# Questions about a two-helix grip on a YqgF/RNase H-like domain

The target is a YqgF/RNase H-like domain-containing protein, and the binder is a 94-residue minibinder.

Target sequence: MQPLTRGRRVGIDFGEVRIGVAVTDSDAILASPLETLINNPSLTNELSRIIKDYEPIYIAIGNPIHLSGADSDKADSVRRFALSLKEIYHGKIYLIDERLSTNQSISQLHEVGRGIKENKTFLDQMAAVNILNQAMLIEASAKGLGESL

Starting binder sequence: DDDDELDEEIEELAELVVEFFFEIFEEFSELGKNEELVIIILIYFFQNFLQVIFRFRRYRKNSGNPGESFEELKEDLDRAWRRVTRAIRREFFQ

All the structures and every effect on binding described here are computed by a prediction model; none has been measured in a laboratory.

In the starting model, two binder helices do the gripping. Helix 2 runs from L37 to Y59 along target residues such as V112, L109, M126, N130 and I29. Helix 3 meets I29, L30, L34 and F122 through L73, L77, R83, V84, A87 and E91. The target surface is therefore largely nonpolar, with polar side chains and exposed backbone among the greasy patches. Each trial below is compared with the working design, meaning the best one so far.

## Helix 3 and the I29 end of helix 2

Q: Trial 1: would the E68->G variant outcompete the starting design for the target?

A: Plausibly not; they look evenly matched, and the starting design stays the working design. E68, on helix 3, has no steady target contact, and neither does G68. With nothing to lose at this position, a neutral result is unsurprising, although Q47 on helix 2 drops its hydrogen bond to target S105.

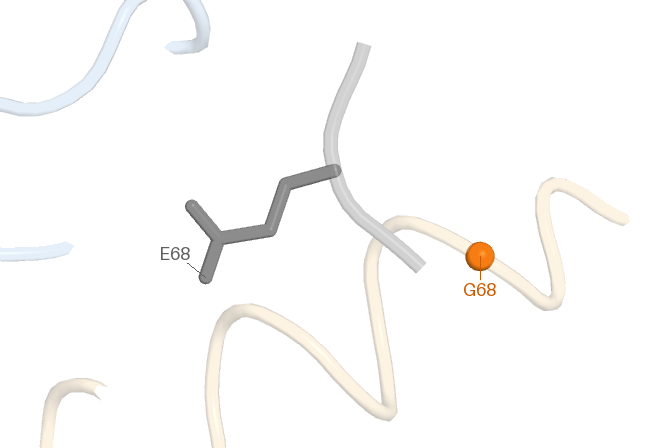
E68->G in close-up, old side chain gray and new one orange, with no target residue near enough to be drawn. These views use one predicted model apiece and draw its polar contacts as dashes; the text goes by what most predictions agree on, which may be fewer bonds.

Q: Trial 2: I hope you don't mind my asking, but does R55->E + E91->K reduce how well the binder holds onto the target?

A: Yes, the hold is predicted to be reduced, so the working design is unchanged. R55, on helix 2, packs against target I29 and hydrogen-bonds to its backbone and to N133. E91, on helix 3, packs on T121 and F122 and hydrogen-bonds there. The model cannot place the variant with confidence. Both substitutions reverse a charge at a bonding position, which probably hurts, but the pair cannot be separated.

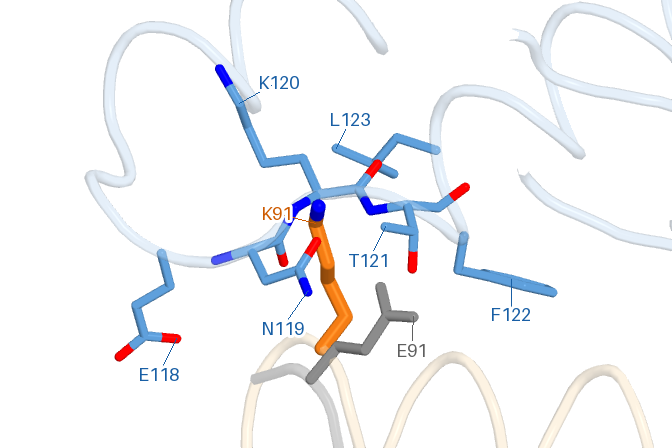
E91->K in close-up, with target residues E118, N119, K120, T121, F122 and L123.

Q: Trial 3: does R55->Y + G67->N leave binding intact?

A: No, it is predicted to impair binding, and the working design stands. R55 has the I29 and N133 contacts just described, while G67, on helix 3, has no steady one. The variant again lacks a reliable predicted placement. Tyrosine is aromatic and uncharged, so it may not replace arginine's bonds, though N67 could also contribute.

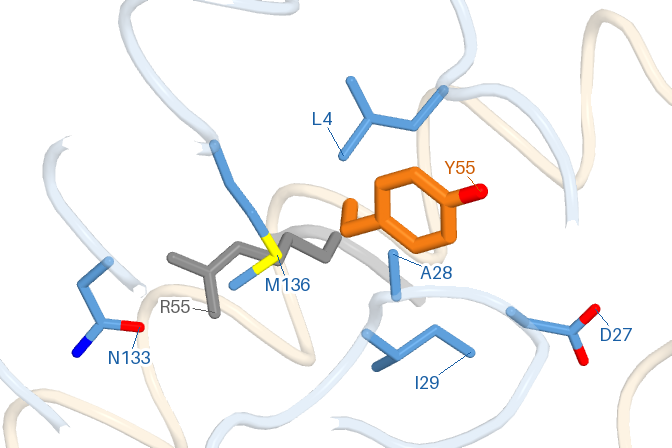
R55->Y in close-up, with target residues L4, D27, A28, I29, N133 and M136.

Q: Trial 4: would the R55->L variant, with no other substitution, outcompete the working design?

A: No, plausibly it would lose, and the working design is kept. Leucine's side chain cannot hydrogen-bond, so R55's links to the I29 backbone and to N133 must go. That may be part of the cost, but the model gives no trustworthy pose from which to read new contacts.

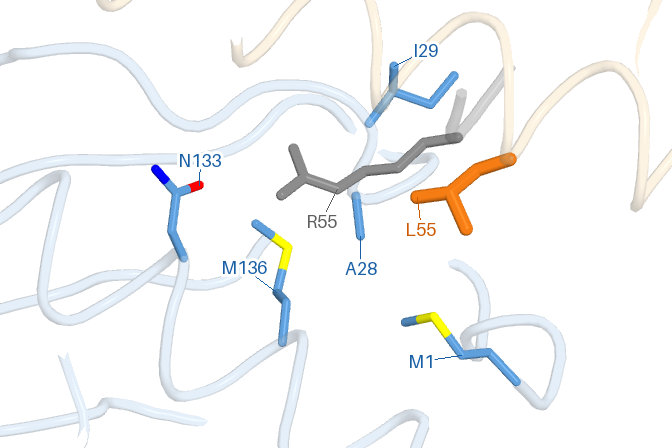
R55->L in close-up, with target residues M1, A28, I29, N133 and M136.

Q: Trial 5: does F54->Y + L77->H reduce the binder's hold on the target?

A: Yes, a weaker hold is predicted, and the working design remains. F54, on helix 2, only grazes target M1, whereas L77, on helix 3, packs against L30. Histidine is more polar than leucine and probably suits L30 less well. The variant's placement is uncertain, and the two substitutions were not tested apart.

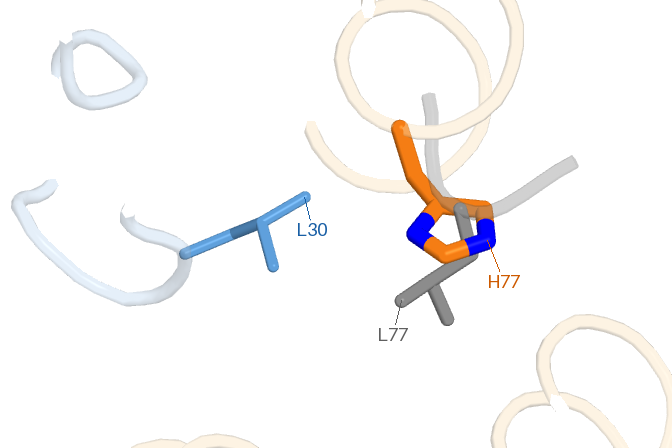
L77->H in close-up, with target residue L30.

## Helix 3 against P33 and F122

Q: Trial 6: does A80->L + A87->I leave binding intact?

A: Yes, and it is predicted to improve it; the pair becomes the working design. A80 only grazes target S32, but L80 packs on L30 and P33. Position 87 rests on F122 both before and after. Larger nonpolar side chains plausibly suit these nonpolar neighbors. The gain comes despite some losses, including Q47's bond to S105 and I40's packing on V112, and it belongs to the pair.

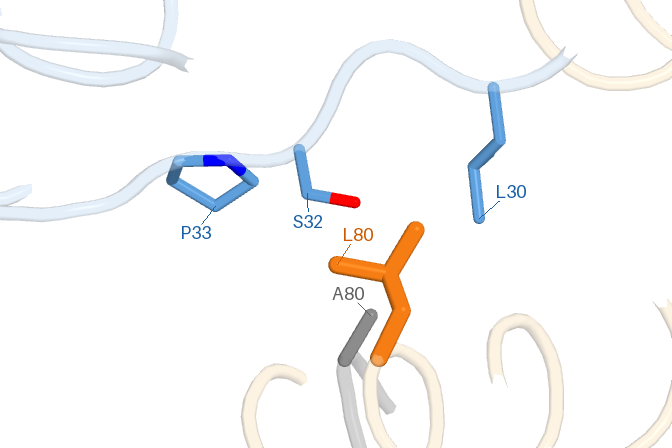
A80->L in close-up, with target residues L30, S32 and P33.

Q: Trial 7: would the I41->F + D76->E + R83->M variant outcompete the working design?

A: No, plausibly it would lose, so nothing is carried forward. On helix 2, F41 keeps I41's contact with L109 and adds F122. On helix 3, position 76 touches the target only lightly in either form. R83 hydrogen-bonds to the backbone of P33 and L34 and to Q125, while M83 merely packs on P33. The lost bonds are a likely cost, though the trio hides each share.

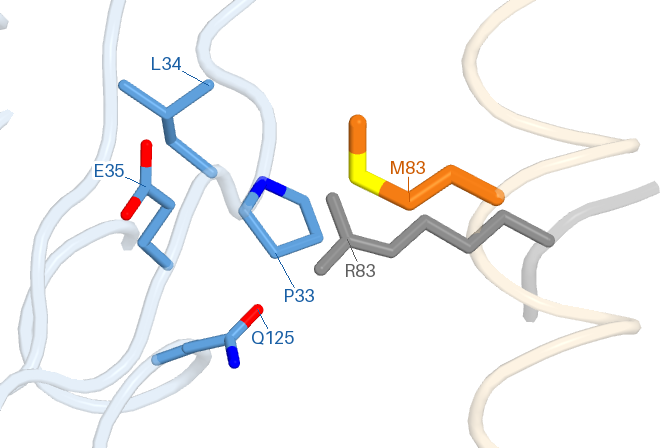
R83->M in close-up, with target residues P33, L34, E35 and Q125.

## Position 44 and its neighbors

Q: Trial 8: does Y44->R + F56->A + L77->I reduce the hold on the target?

A: Yes, the hold is predicted to be reduced, and the working design stays. Y44, mid-helix 2, packs on S105, M126 and N130 and hydrogen-bonds to N130 and the M126 backbone; R44 packs only on T102 and N130. A56 and I77 retain just light touches on I29 and L30. Less nonpolar contact is a plausible cause, shared among three substitutions.

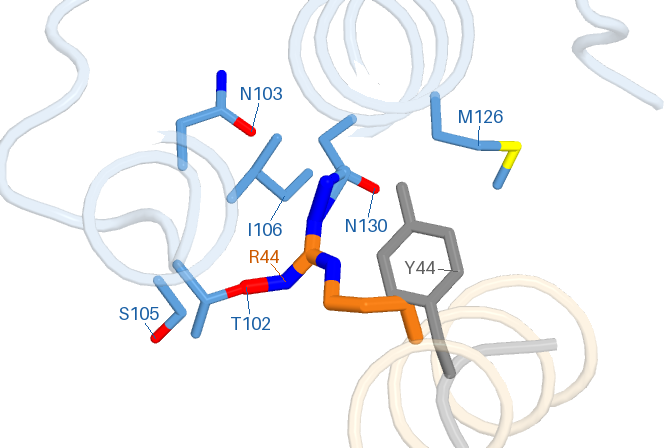
Y44->R in close-up, with target residues T102, N103, S105, I106, M126 and N130.

Q: Trial 9: does N34->H + Y44->F leave binding intact?

A: Yes, and it is expected to improve it; both substitutions are carried forward. N34, in the loop before helix 2, has no steady contact, while H34 packs on I116. F44 gives up Y44's hydrogen bonds but packs on I106, M126, V129 and N130. An aromatic ring without a polar group plausibly fits this mostly nonpolar patch. R58 also gains contacts with Q2 and P3, and the pair shares the credit.

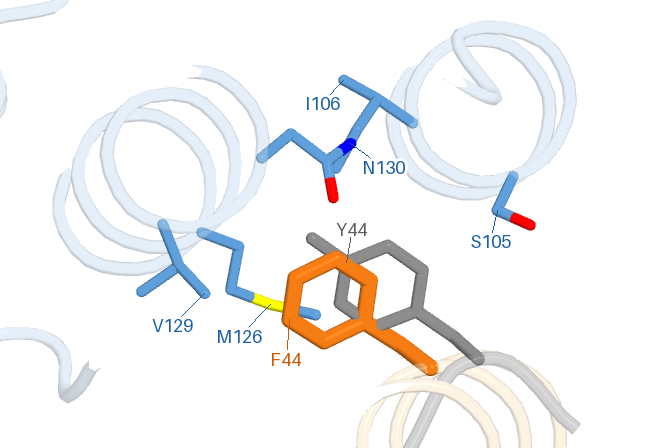
Y44->F in close-up, with target residues S105, I106, M126, V129 and N130.

## Helix 2 from L109 to I29

Q: Trial 10: would the R55->M variant outcompete the working design?

A: Yes, plausibly it would, and M55 joins the working design. It keeps the packing on I29 but loses R55's hydrogen bonds and its contact with M136. Nearby, Q51 gains a bond to the N133 backbone, and Q51 and F54 both pack on L137. Those gains may compensate. L55 is nonpolar too, yet it lost in an earlier background, so neither nonpolar character nor the missing bonds settles the matter.

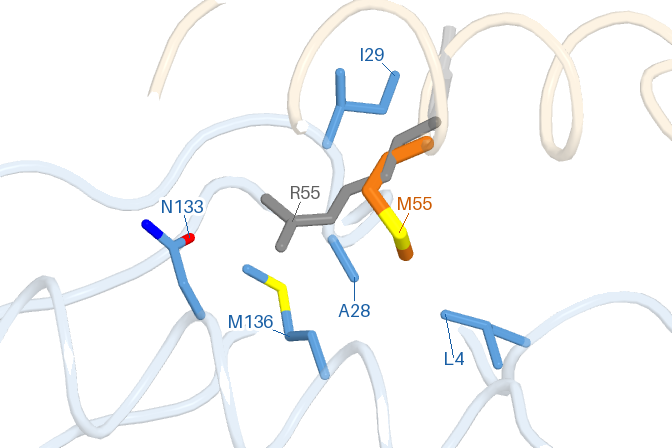
R55->M in close-up, with target residues L4, A28, I29, N133 and M136.

Q: Trial 11: does I40->A + F56->Y + E68->G reduce how well the binder holds on?

A: No, the hold is predicted to become firmer, and all three are carried forward. A40 keeps I40's contact with L109 but loses V112, while I41 gains L109. Y56 still packs on I29, and G68 still touches nothing steadily. These small shifts do not clearly explain the improvement, and the trio does not show which member matters.

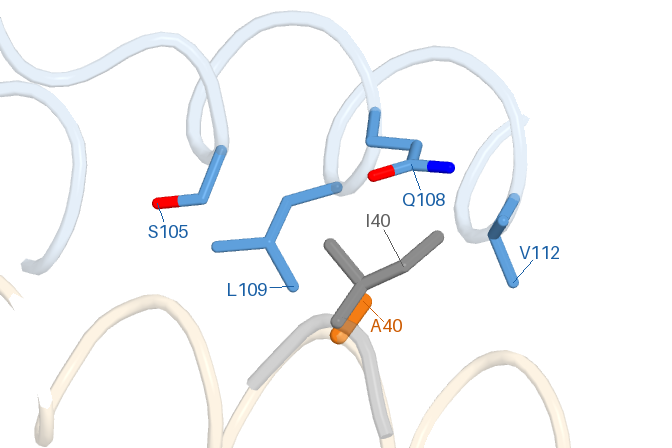
I40->A in close-up, with target residues S105, Q108, L109 and V112.

## From N103 to the target's first residues

Q: Trial 12: does Q47->S + N62->E + R83->A leave binding intact?

A: No, it is predicted to impair binding, so the working design is unchanged. Q47 packs on N103 and bonds to S105; S47 only brushes N103. R83's bonds to the P33 backbone and Q125 vanish with A83. E62, at the end of helix 2, keeps N62's packing on P3 and adds a bond to the L4 backbone. The smaller side chains at 47 and 83 probably cost more than E62 returns.

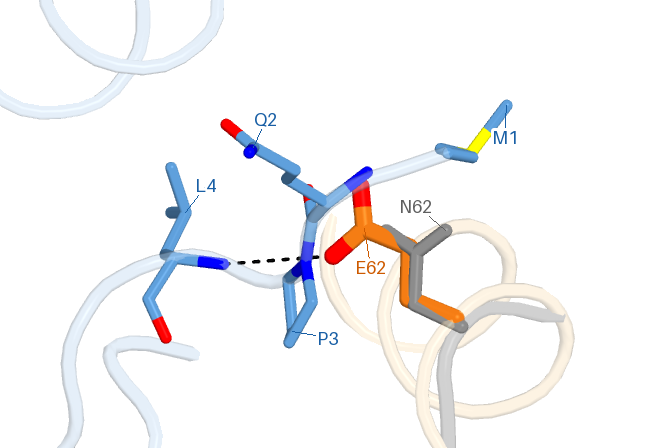
N62->E in close-up, with target residues M1, Q2, P3 and L4.

Q: Trial 13: would the N62->E + V84->M variant outcompete the working design?

A: Plausibly not; they look evenly matched, and the working design is kept. E62 again adds the L4 backbone bond, and M84 packs on P33 where V84 only grazed F122. Meanwhile I41 trades L109 and M126 for F122, and F44 loses V129. Gains and losses may roughly cancel.

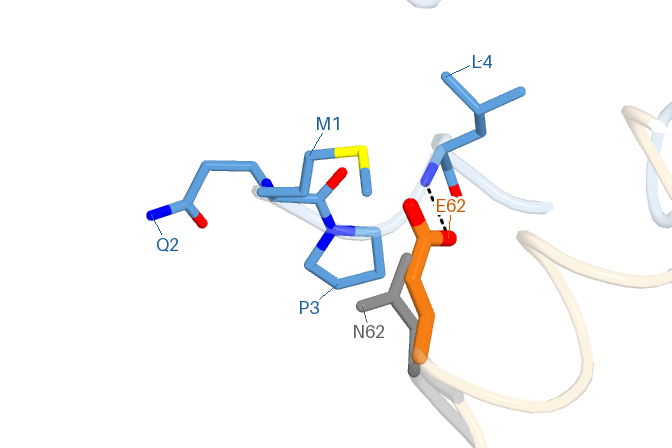
N62->E beside V84->M, in close-up at position 62, with target residues M1, Q2, P3 and L4.

Q: Trial 14: does V52->L + R58->Y reduce the binder's hold?

A: Yes, a reduced hold is predicted, and neither substitution is adopted. L52 packs on I29 as well as V52's partner L30. Y58 keeps R58's contacts with M1, L4 and A140 and its bond to the Q2 backbone. The substituted positions therefore do not explain the result; lost contacts elsewhere, such as L77 on L30, may contribute.

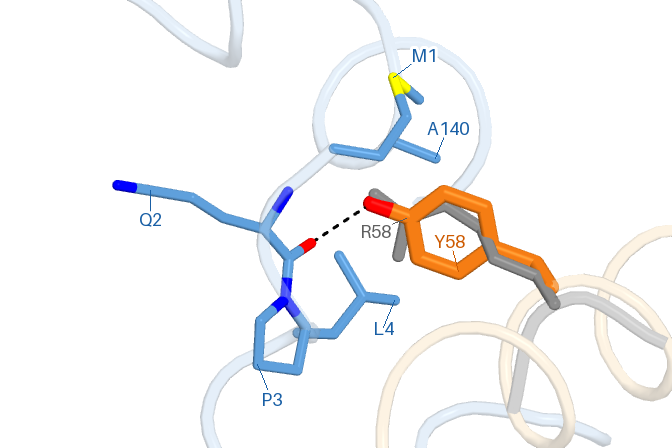
R58->Y in close-up, with target residues M1, Q2, P3, L4 and A140.

Q: Trial 15: does Q47->E + N62->E leave binding intact?

A: Yes, essentially untouched by the model's reckoning, so the working design stays. E47 keeps the bond to S105 but loses the packing on N103, while E62 once more gains the L4 backbone bond. The modest exchange is consistent with an even result.

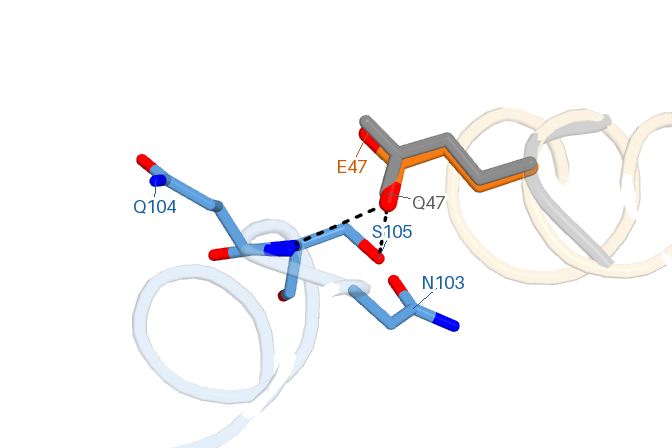
Q47->E in close-up, with target residues N103, Q104 and S105.

Q: Trial 16: would the R58->Q + L80->K variant outcompete the working design?

A: No, plausibly it would lose, and the working design stands. Q58 keeps only M1 of R58's contacts. K80 packs on L30, S32 and P33 and bonds to the A31 backbone, yet L77 loses L30 and I41 loses L109. Putting a charge in a largely nonpolar area may be unfavorable, but R58->Q could equally be responsible.

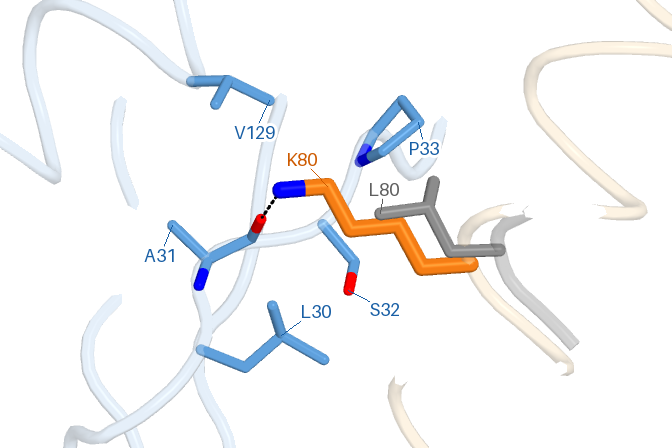
L80->K in close-up, with target residues L30, A31, S32, P33 and V129.

## The complete interface

The best design overall is the one reached in trial 11. It carries N34->H, I40->A, Y44->F, R55->M, F56->Y, E68->G, A80->L and A87->I, and is predicted to bind far better than the starting design.

Final binder sequence: DDDDELDEEIEELAELVVEFFFEIFEEFSELGKHEELVIAILIFFFQNFLQVIFMYRRYRKNSGNPGGSFEELKEDLDRLWRRVTRIIRREFFQ

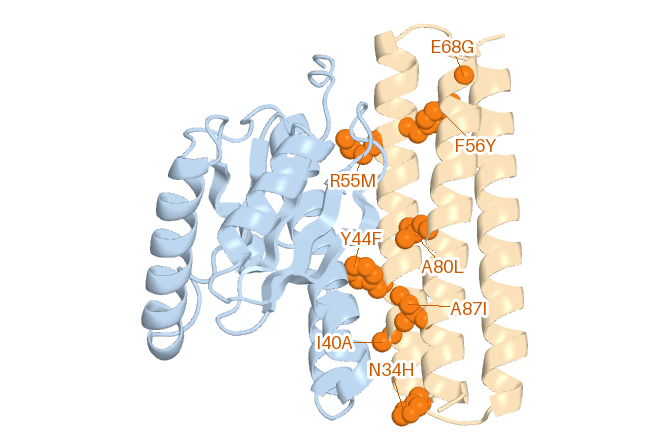
The whole final complex, target pale blue and binder pale orange, with side chains that differ from the start shown as orange spheres.

## What this target wants from a binder

The predictions favor a nonpolar core on helix 2. F44 lies against I106, L109, M126 and V129, with I41 and F45 close by. Farther along, M55 and Y56 cover I29. Position 55 is selective: methionine is favored, leucine fared worse in an earlier background, and glutamate and tyrosine appeared only in losing pairs.

On helix 3, nonpolar side chains at 73, 77, 80 and 87 meet I29, L30, P33 and F122. Polar or charged replacements at 77 and 80 appeared only in losing combinations, so avoiding them is sensible but unproven.

Polar contacts matter around that core. Keeping R83 is favored for its bonds to the P33 backbone and Q125, as both replacements lost in company. R58 deserves similar caution, although Y58 kept its contacts. Q47 reaches S105, and glutamate there looks tolerable. E62 gains a bond without a predicted advantage. E91 bonds to N119 but sits near the like-charged E118, which leaves that position an open question.